Designing a minibinder against a viral uracil-DNA glycosylase-like protein

The target is a uracil-DNA glycosylase-like domain-containing protein from a viral metagenome, and the sequence used here may be just one domain of it.

Target sequence: MDKILENVNIGWSPFFKKYSDDLNLILETINYNDTVYPPKDKLFRALFYFSPQEIKLVILGQDPYISSYDGIPQACGLSFSVPECHKLIPPSLKNIFKEIKNCYPDYEIPNNGCLERWANNEKILLLNASLTVNDGKSNSHAFIWSKFTDNLIKFISENNEGTLFLLMGNFAINKEKLVSDKHKIFKTVHPSPLSAFRGFFGSKIFLKINEYLIENNLEPIKW

The starting design is a helical minibinder of 87 residues: MSERERRFLELLRDLVRAVKAVAEKLREYGGSLSDYGGADVDESAGYAEQIRRIYEAYQVFKRNGYLDSYSIIEFREAFEELLELYN

Folding the sequences together gives this model.
């Protein structure tokens, strides 16, 4: 327990204290090994960079990537993100970058898919609803994590005001019910290759988020 | 055209478009579907051939980490519905 929480920002301690028994049961059920992603030291990486109260935007993903390259898992503890050393930018993340460029013509699409700057500098919570996955088996731990991460979202909602939530696709949108009306919710179609052309491209969602921030005298996100 | 036929054609076009989009990204990294045992979808081919090519491309994308879990599940469900409508 203490090792897995070692790098978690101290502001999350009330949440982990309350749900420590649930987390212990989850970890016992998973029986972590080299075929479980992300690596154990990155399990809670989304919570390393800020306290709950510092969150500007929550981006909710479903579960971690199921593959690795050269022995390094794509799943890195941040939703949608891949390690900087990986040259492949996953298609959903590439579509996100393309829509940001639609919003900002001078935007330079990144050379890699590492989103650490979004977490660290922009205070974006890059959270998956399932925090682990078995190699090659999409959604294999969804049942195990669902209650725990629902409680995490509720904890964020109850302990903040005016947090922004970006919910992309039906899975994430269904979590809207966990978020109180004190927060701002942005919804759009999922950026996946199958769905992106059905409303994700052209949504201008990244511009709309920044327009809201500016209207409310907050610093815009540097995507 | 029946509702079933309309839905089949809609799914087929969505799946073909998605396969082509991912294949284009694969080519940006210097690869091709044929390098991994797949082939491009030929939209002038019969439906059975298109369906086969879609499945083969999907398996390549999944095996090689080109799809996130949302995309994998979404594609599988769409493909299963496509097969149901075809049969």
């Amino acid at each position: 327990m203490d090792k897995i929480l070692e790098n978690v920002n101290i502001g999350w301690s009330p949440f982990f204290k309350k749900y420590s028994d649930d987390l212990n049961l989850i970890l016992e059920t998973i029986n972590y090994n080299d075929t479980v992603y992300p690596p154990k030291d990155k399990l809670f990486r989304a919570l390393f960079y800020f306290s709950p109260q510092e969150i500007k935007l929550v981006i909710l993903g479903q579960d971690p990537y199921i593959s690795s390259y050269d022995g390094i898992p794509q799943a890195c503890g941040l939703s949608f993100s891949v390690p900087e050393c990986h040259k492949l930018i996953p298609p959903s993340l590439k579509n996100i970058f393309k829509e940001i460029k639609n919003c900002y013509p001078d935007y330079e699409i990144p050379n890699n898919g590492c989103l650490e700057r979004w977490a660290n500098n922009e205070k974006i919570l890059l959270l998956n609803a399932s925090l682990t996955v078995n190699d090659g088996k999409s959604n294999s731990h969804a049942f195990i994590w669902s209650k725990f991460t629902d409680n995490l979202i509720k904890f964020i909602s109850e302990n903040n005001e005016g947090t922004l939530f970006l919910l992309m696709g039906n899975f994430a949108i269904n979590k809207e019910k966990l978020v109180s009306d004190k927060h701002k919710i942005f919804k759009t179609v999922h950026p996946s290759p199958l769905s992106a052309f059905r409303g994700f491209f052209g949504s201008k969602i990244f511009l709309k988020i920044n327009e809201y921030l500016i209207e409310n005298n907050l610093e815009p996100i540097k995507w | 055209m029946s509702e079933r036929e309309r839905r089949f054609l809609e799914l087929l076009r969505d799946l073909v478009r998605a396969v082509k989009a991912v294949a284009e990204k694969l080519r940006e990294y210097g690869g091709s579907l044929s390098d991994y045992g797949g082939a491009d979808v030929d939209e002038s081919a019969g439906y059975a051939e298109q369906i086969r090519r879609i499945y083969e491309a999907y398996q390549v994308f999944k095996r090689n980490g080109y799809l996130d879990s949302y995309s994998i599940i979404e594609f599988r469900e769409a493909f299963e519905e496509l097969l149901e409508l075809y049969n």

The site is made mostly of target loops. It offers nonpolar side chains (Leu88, Pro91, Pro193, Leu194, Phe197), serine hydroxyls (Ser92, Ser138, Ser192, Ser195) and positive charges (Lys87, Lys94, Lys98, Arg198). The binder meets it with helix 1, helix 3 and the loop leading into helix 3.

All structures here, and all verdicts on whether binding rises, falls or holds steady, come from computation rather than measurement. Each mutant is made from, and compared with, the best design so far, called the baseline.

1. Our model suggests that Glu74→Leu hinders recognition of the target. In the baseline, this glutamate in binder helix 3 hydrogen-bonds to target Ser192, lies against Leu194 and forms a salt bridge with Arg198. Leucine could supply the nonpolar contact but none of the polar ones, which may explain the loss. The mutant cannot be placed reliably on the target, so its own contacts are unknown.

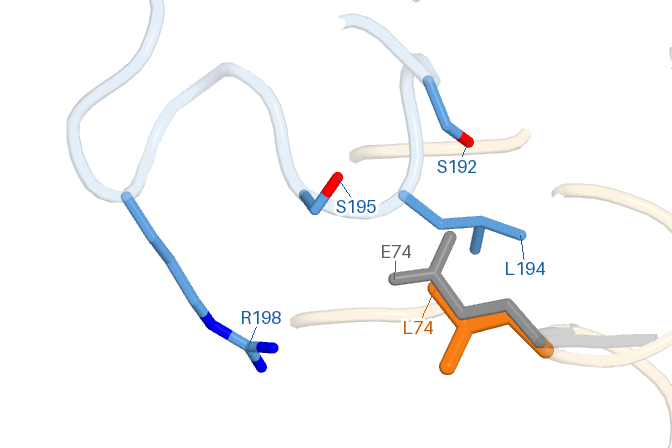
Glu74→Leu, with the old side chain in gray, the new one in orange, and target Ser192, Leu194, Ser195 and Arg198 in blue. Dashes in these pictures mark polar contacts in a single prediction; some don't hold up in repeat predictions, and the text doesn't count them.

2. Tyr66→Arg is predicted to leave the binder's hold on the target much looser. The tyrosine sits in the loop before binder helix 3 and rests on target Leu88, whereas the arginine mutant has no dependable binding geometry. A flexible, charged side chain is presumably a poor replacement for a flat ring against a leucine.

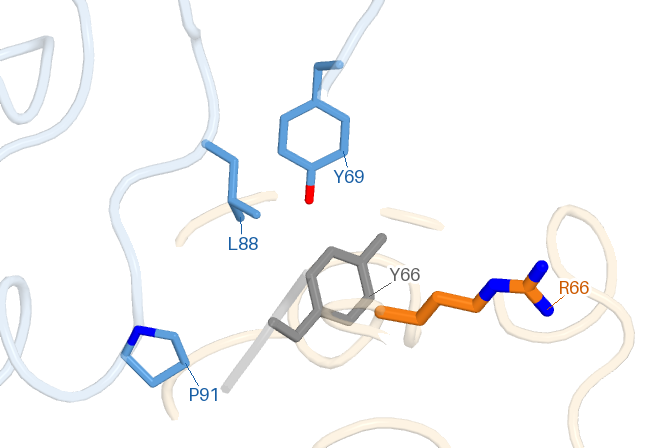
Tyr66→Arg laid onto the baseline's pose, with target Tyr69, Leu88 and Pro91.

3. In terms of predicted binding, Ile73→Tyr is a step backward. The isoleucine, in binder helix 3, packs against target Asn139. Tyrosine finds no lasting partner, and binder Ser69, a turn away, stops packing against target Ser138. The larger ring probably fits this spot less well and disturbs its neighbor.

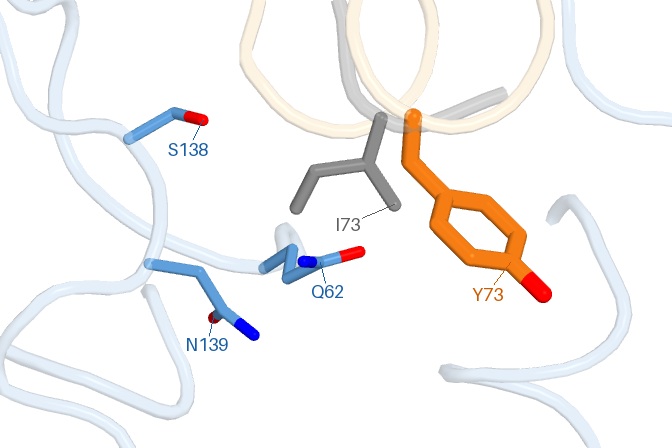
Ile73→Tyr with target Gln62, Ser138 and Asn139.

4. Tyr58→Phe is likely an improvement, and this mutant becomes the baseline. The position lies in binder helix 2, and neither ring makes a steady contact with the target, so the contacts do not explain the gain. Removing the hydroxyl might help the binder's own helices pack, but that is conjecture.

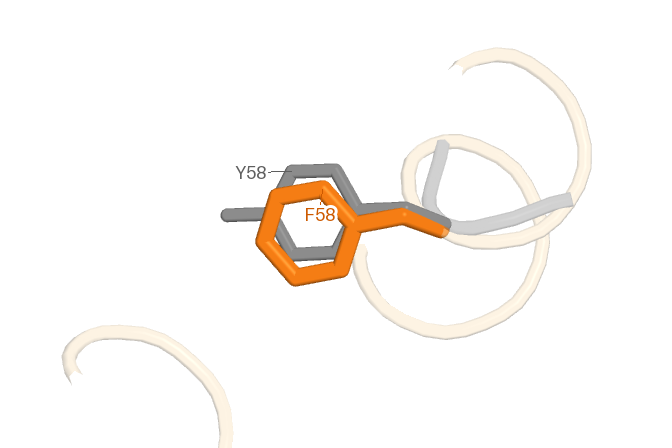
Tyr58→Phe, with no target residue close enough to be drawn.

5. The Val16→Thr mutant and the baseline are expected to bind about equally, so valine stays. The two side chains are similar in shape, and neither engages the target from this position in binder helix 1. Farther along the helix, Lys25 loses the packing on target Pro91 and the hydrogen bond to Asn95 that it has in the current baseline, at no evident cost.

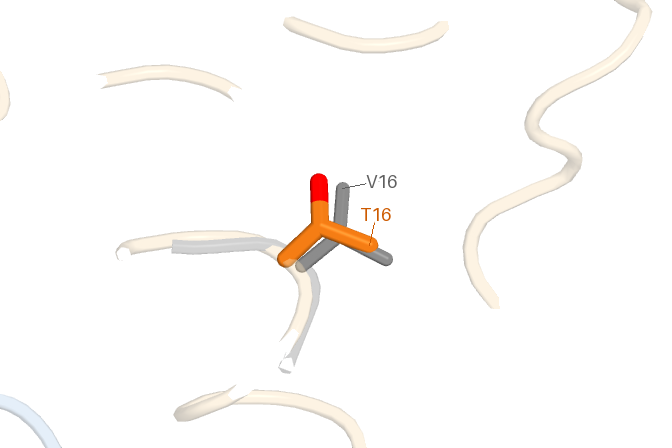
Val16→Thr, with no target residue near enough to appear.

6. The model suggests that Gly65→Lys weakens recognition. This binder loop glycine hydrogen-bonds through its backbone to target Gln74. Lysine gives that up, instead lying against target Ser67 and Ser68 and bonding to the backbone of the latter. Changes spread to binder helix 1: Tyr29 gains a bond to the backbone of target Lys87, while Lys25 loses its contacts with Pro91 and Asn95 and sits near the like charge of Lys94 instead of Lys98. Glycine may permit a loop shape that lysine cannot keep, and the new contacts apparently do not compensate.

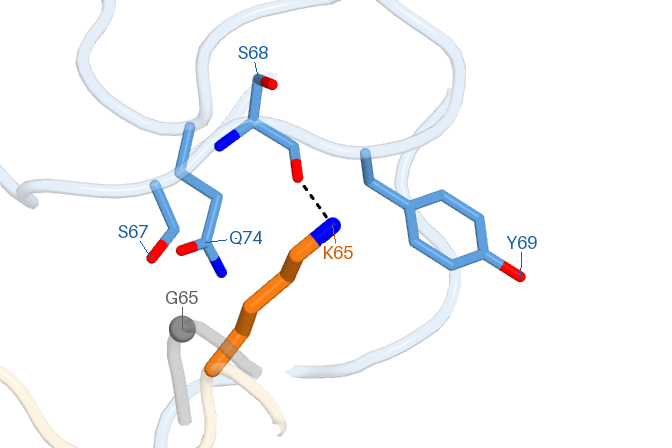
Gly65→Lys beside target Ser67, Ser68, Tyr69 and Gln74.

7. Asp68→His leaves the modelled hold on the target far looser. The aspartate, in the same binder loop, packs against target Tyr65 and hydrogen-bonds to Ser92. With histidine, no trustworthy arrangement of the complex emerges. Although histidine can form hydrogen bonds, it is bulkier and lacks the negative charge, and either difference could matter.

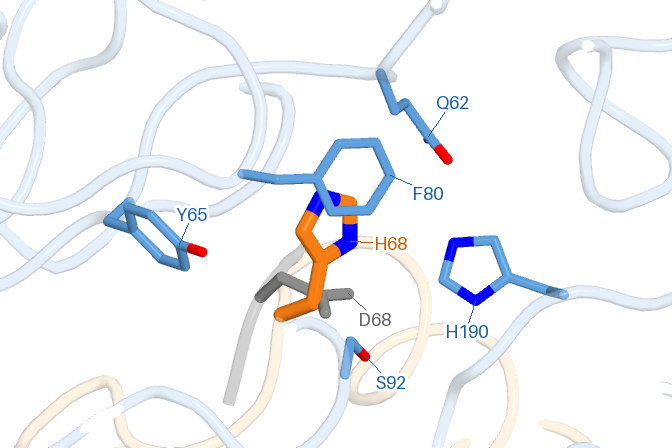
Asp68→His superimposed on the baseline's pose, with target Gln62, Tyr65, Phe80, Ser92 and His190.

8. For computed binding, Ala18→Ser is a large step backward. The alanine's methyl group, on binder helix 1, nestles against target Pro193 and Leu194, and the serine mutant cannot be positioned with confidence. The likely lesson is that even a single hydroxyl is costly on a close nonpolar surface, where it must shed water and finds little to bond with.

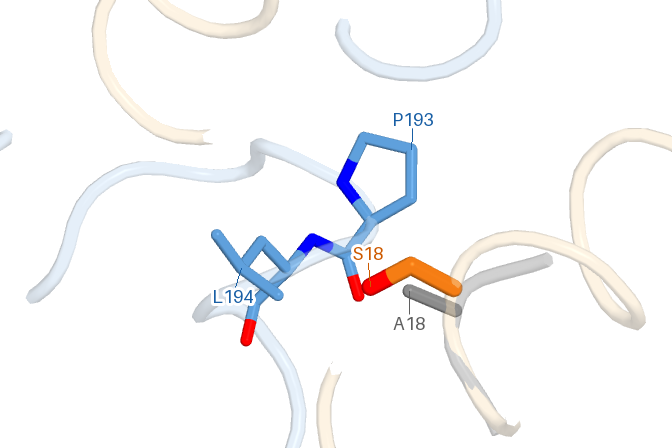
Ala18→Ser next to target Pro193 and Leu194.

9. Arg63→Asn is likely a setback. The arginine, in binder helix 2, only grazes target Ser67, and asparagine makes no consistent contact. So faint an interaction hardly explains the result. Asparagine is generally less favorable in helices than arginine, so the cause could lie within the binder.

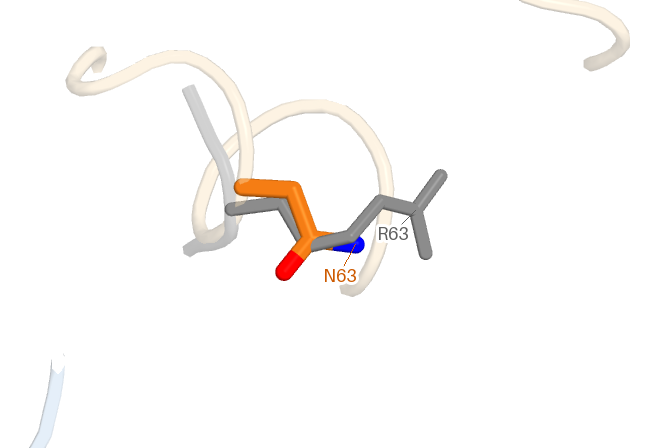
Arg63→Asn, with no target residue within drawing range.

10. Set against the baseline, the Glu74→Ala mutant is predicted to bind more weakly. In this baseline the binder's glutamate hydrogen-bonds to target Ser192 and Ser195 and packs on Leu194, and alanine keeps only the packing. Its neighbors rearrange: binder Tyr70 trades target Phe171 for Ser192, binder Ser71 moves its hydrogen bond from Ser92 to Ser192, and binder Leu15 comes off Leu194. Taken with the leucine mutant, this suggests that the position needs its polar group, since neither a large nor a small nonpolar side chain replaces it.

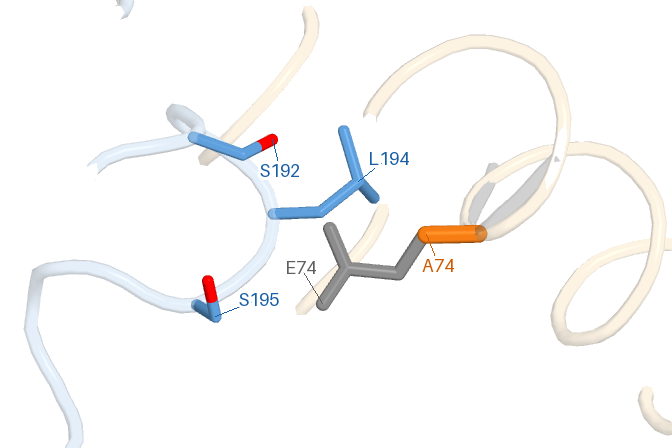
Glu74→Ala with target Ser192, Leu194 and Ser195.

11. Our model suggests that Tyr29→Thr has no appreciable effect on recognition, and the baseline stands. The tyrosine, in binder helix 1, lies across target Lys87 and Leu88, while threonine only brushes Lys87. Most of the packing disappears without a clear penalty, so it probably contributes little.

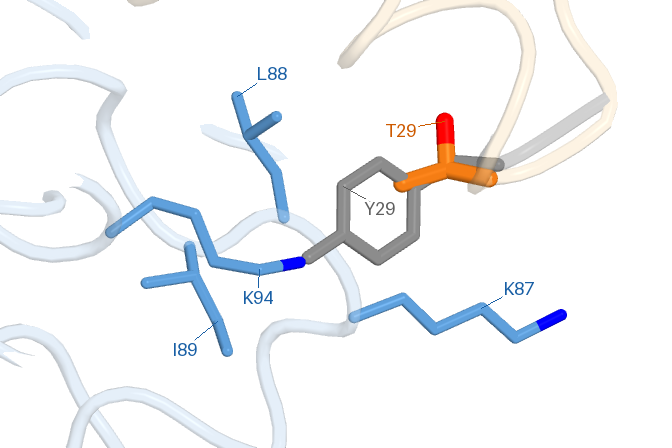
Tyr29→Thr with target Lys87, Leu88, Ile89 and Lys94.

12. Tyr29→Asn leaves the predicted hold about as it was, and tyrosine is again retained. Asparagine keeps the contact with target Leu88 and drops the one with Lys87. Two smaller, polar replacements now do about as well as the ring, which points to a tolerant binder position.

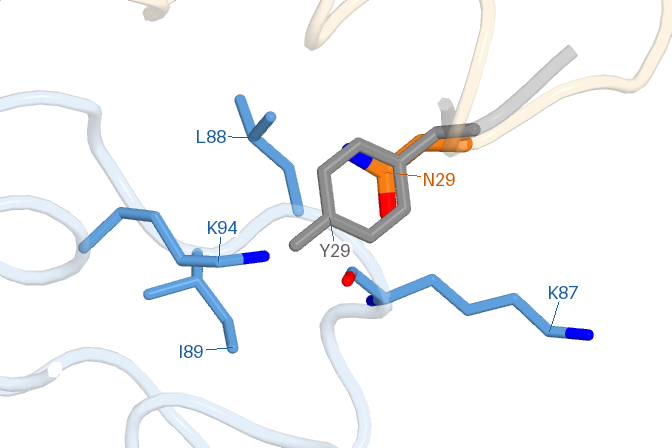
Tyr29→Asn with target Lys87, Leu88, Ile89 and Lys94.

13. In terms of expected binding, Asp68→Tyr falls far behind the baseline. The aspartate that packs on target Tyr65 and bonds to Ser92 gives way to a large ring, and the model cannot settle on how the mutant binds. Both histidine and tyrosine can hydrogen-bond, so that ability alone seems insufficient. The position probably needs aspartate's small size, its charge, or both.

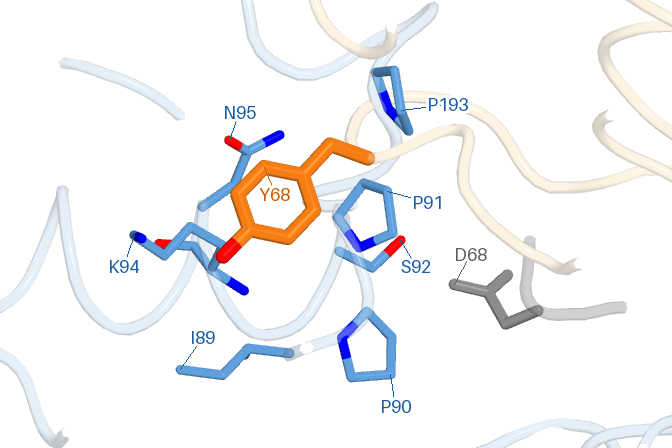
Asp68→Tyr overlaid on the baseline's pose, with target residues including Pro91, Ser92, Asn95 and Pro193.

14. Leu15→Ala is likely a major setback. The leucine, in binder helix 1, packs against target Leu194, which alanine scarcely reaches. Binder Tyr29 gains a hydrogen bond to the backbone of target Lys87, evidently to little benefit. Together with Ala18→Ser, this suggests that the surface around Leu194 needs a close nonpolar cover.

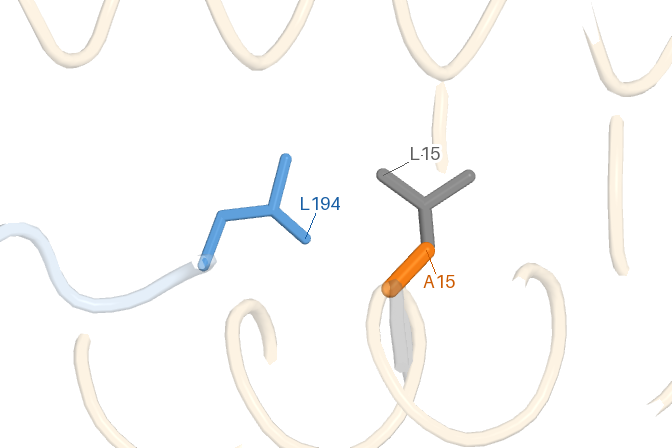
Leu15→Ala opposite target Leu194.

15. Compared with the baseline, the Lys25→Gln mutant is predicted to bind much more tightly, and it becomes the new baseline. The lysine, in binder helix 1, packs against target Pro91 and Lys94 and hydrogen-bonds to Asn95, but it also brings its positive charge close to target Lys98. Glutamine preserves the packing and the hydrogen bond while carrying no charge. The gain most plausibly comes from removing a repulsion without giving up anything useful.

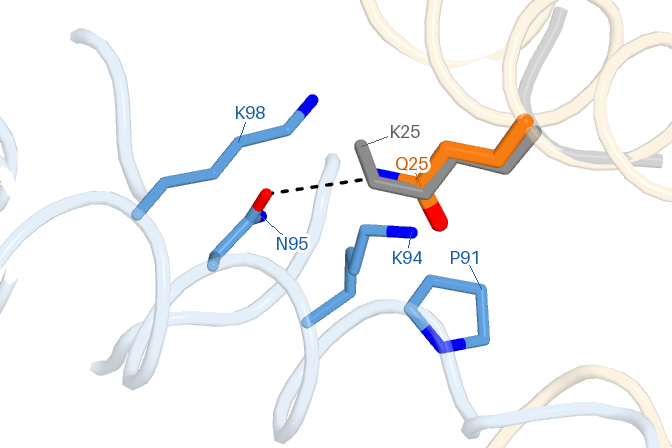
Lys25→Gln among target Pro91, Lys94, Asn95 and Lys98.

16. The model suggests that Tyr66→Phe makes little difference to recognition, so the baseline keeps tyrosine. Both rings rest on target Leu88 from the binder loop. Given the large predicted loss with arginine, the ring seems to be the useful part and the hydroxyl dispensable.

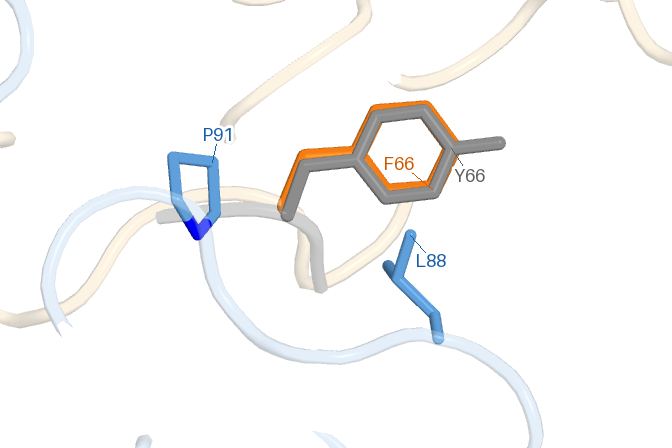
Tyr66→Phe with target Leu88 and Pro91.

The best design overall carries Lys25→Gln + Tyr58→Phe. It is predicted to bind far better than the starting design, and its interface is modelled with confidence.

Final sequence: MSERERRFLELLRDLVRAVKAVAEQLREYGGSLSDYGGADVDESAGYAEQIRRIYEAFQVFKRNGYLDSYSIIEFREAFEELLELYN

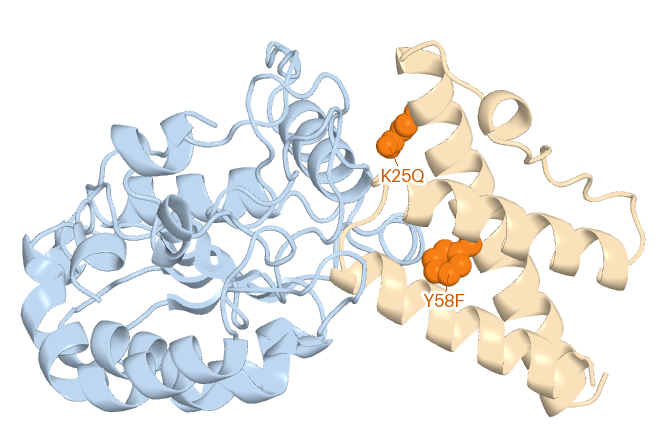
The whole final complex, with the target in pale blue, the binder in pale orange, and the side chains changed from the start as orange spheres.

On binder helix 1, the predictions favor a close nonpolar fit around target Pro193 and Leu194: a full-sized leucine at position 15 and the plain methyl of alanine at 18. Shrinking the first or adding a hydroxyl to the second is heavily penalized. At position 25, facing target Lys94, Asn95 and Lys98, they favor neutral glutamine, which hydrogen-bonds without adding positive charge. The final model also shows binder Asp14 and Glu28 pairing with target Arg198 and Lys94, although neither position has been varied.

In the binder loop, the predictions favor glycine at 65, an aromatic ring at 66 against target Leu88, and aspartate at 68 to bond with target Ser92. In helix 3 they favor isoleucine at 73 beside target Asn139, and glutamate at 74 for target Ser192 and Ser195. The substitutions to avoid are lysine at 65, arginine at 66, bulky rings at 68 or 73, and nonpolar side chains at 74.

Binder position 29 tolerates smaller polar residues, and position 16 accepts threonine. In helix 2, phenylalanine at 58 and arginine at 63 are preferred for reasons the contacts leave unclear. Above all, the predictions favor a binder that covers the target's nonpolar patches, offers hydrogen bonds to its serines and keeps positive charge away from Lys98.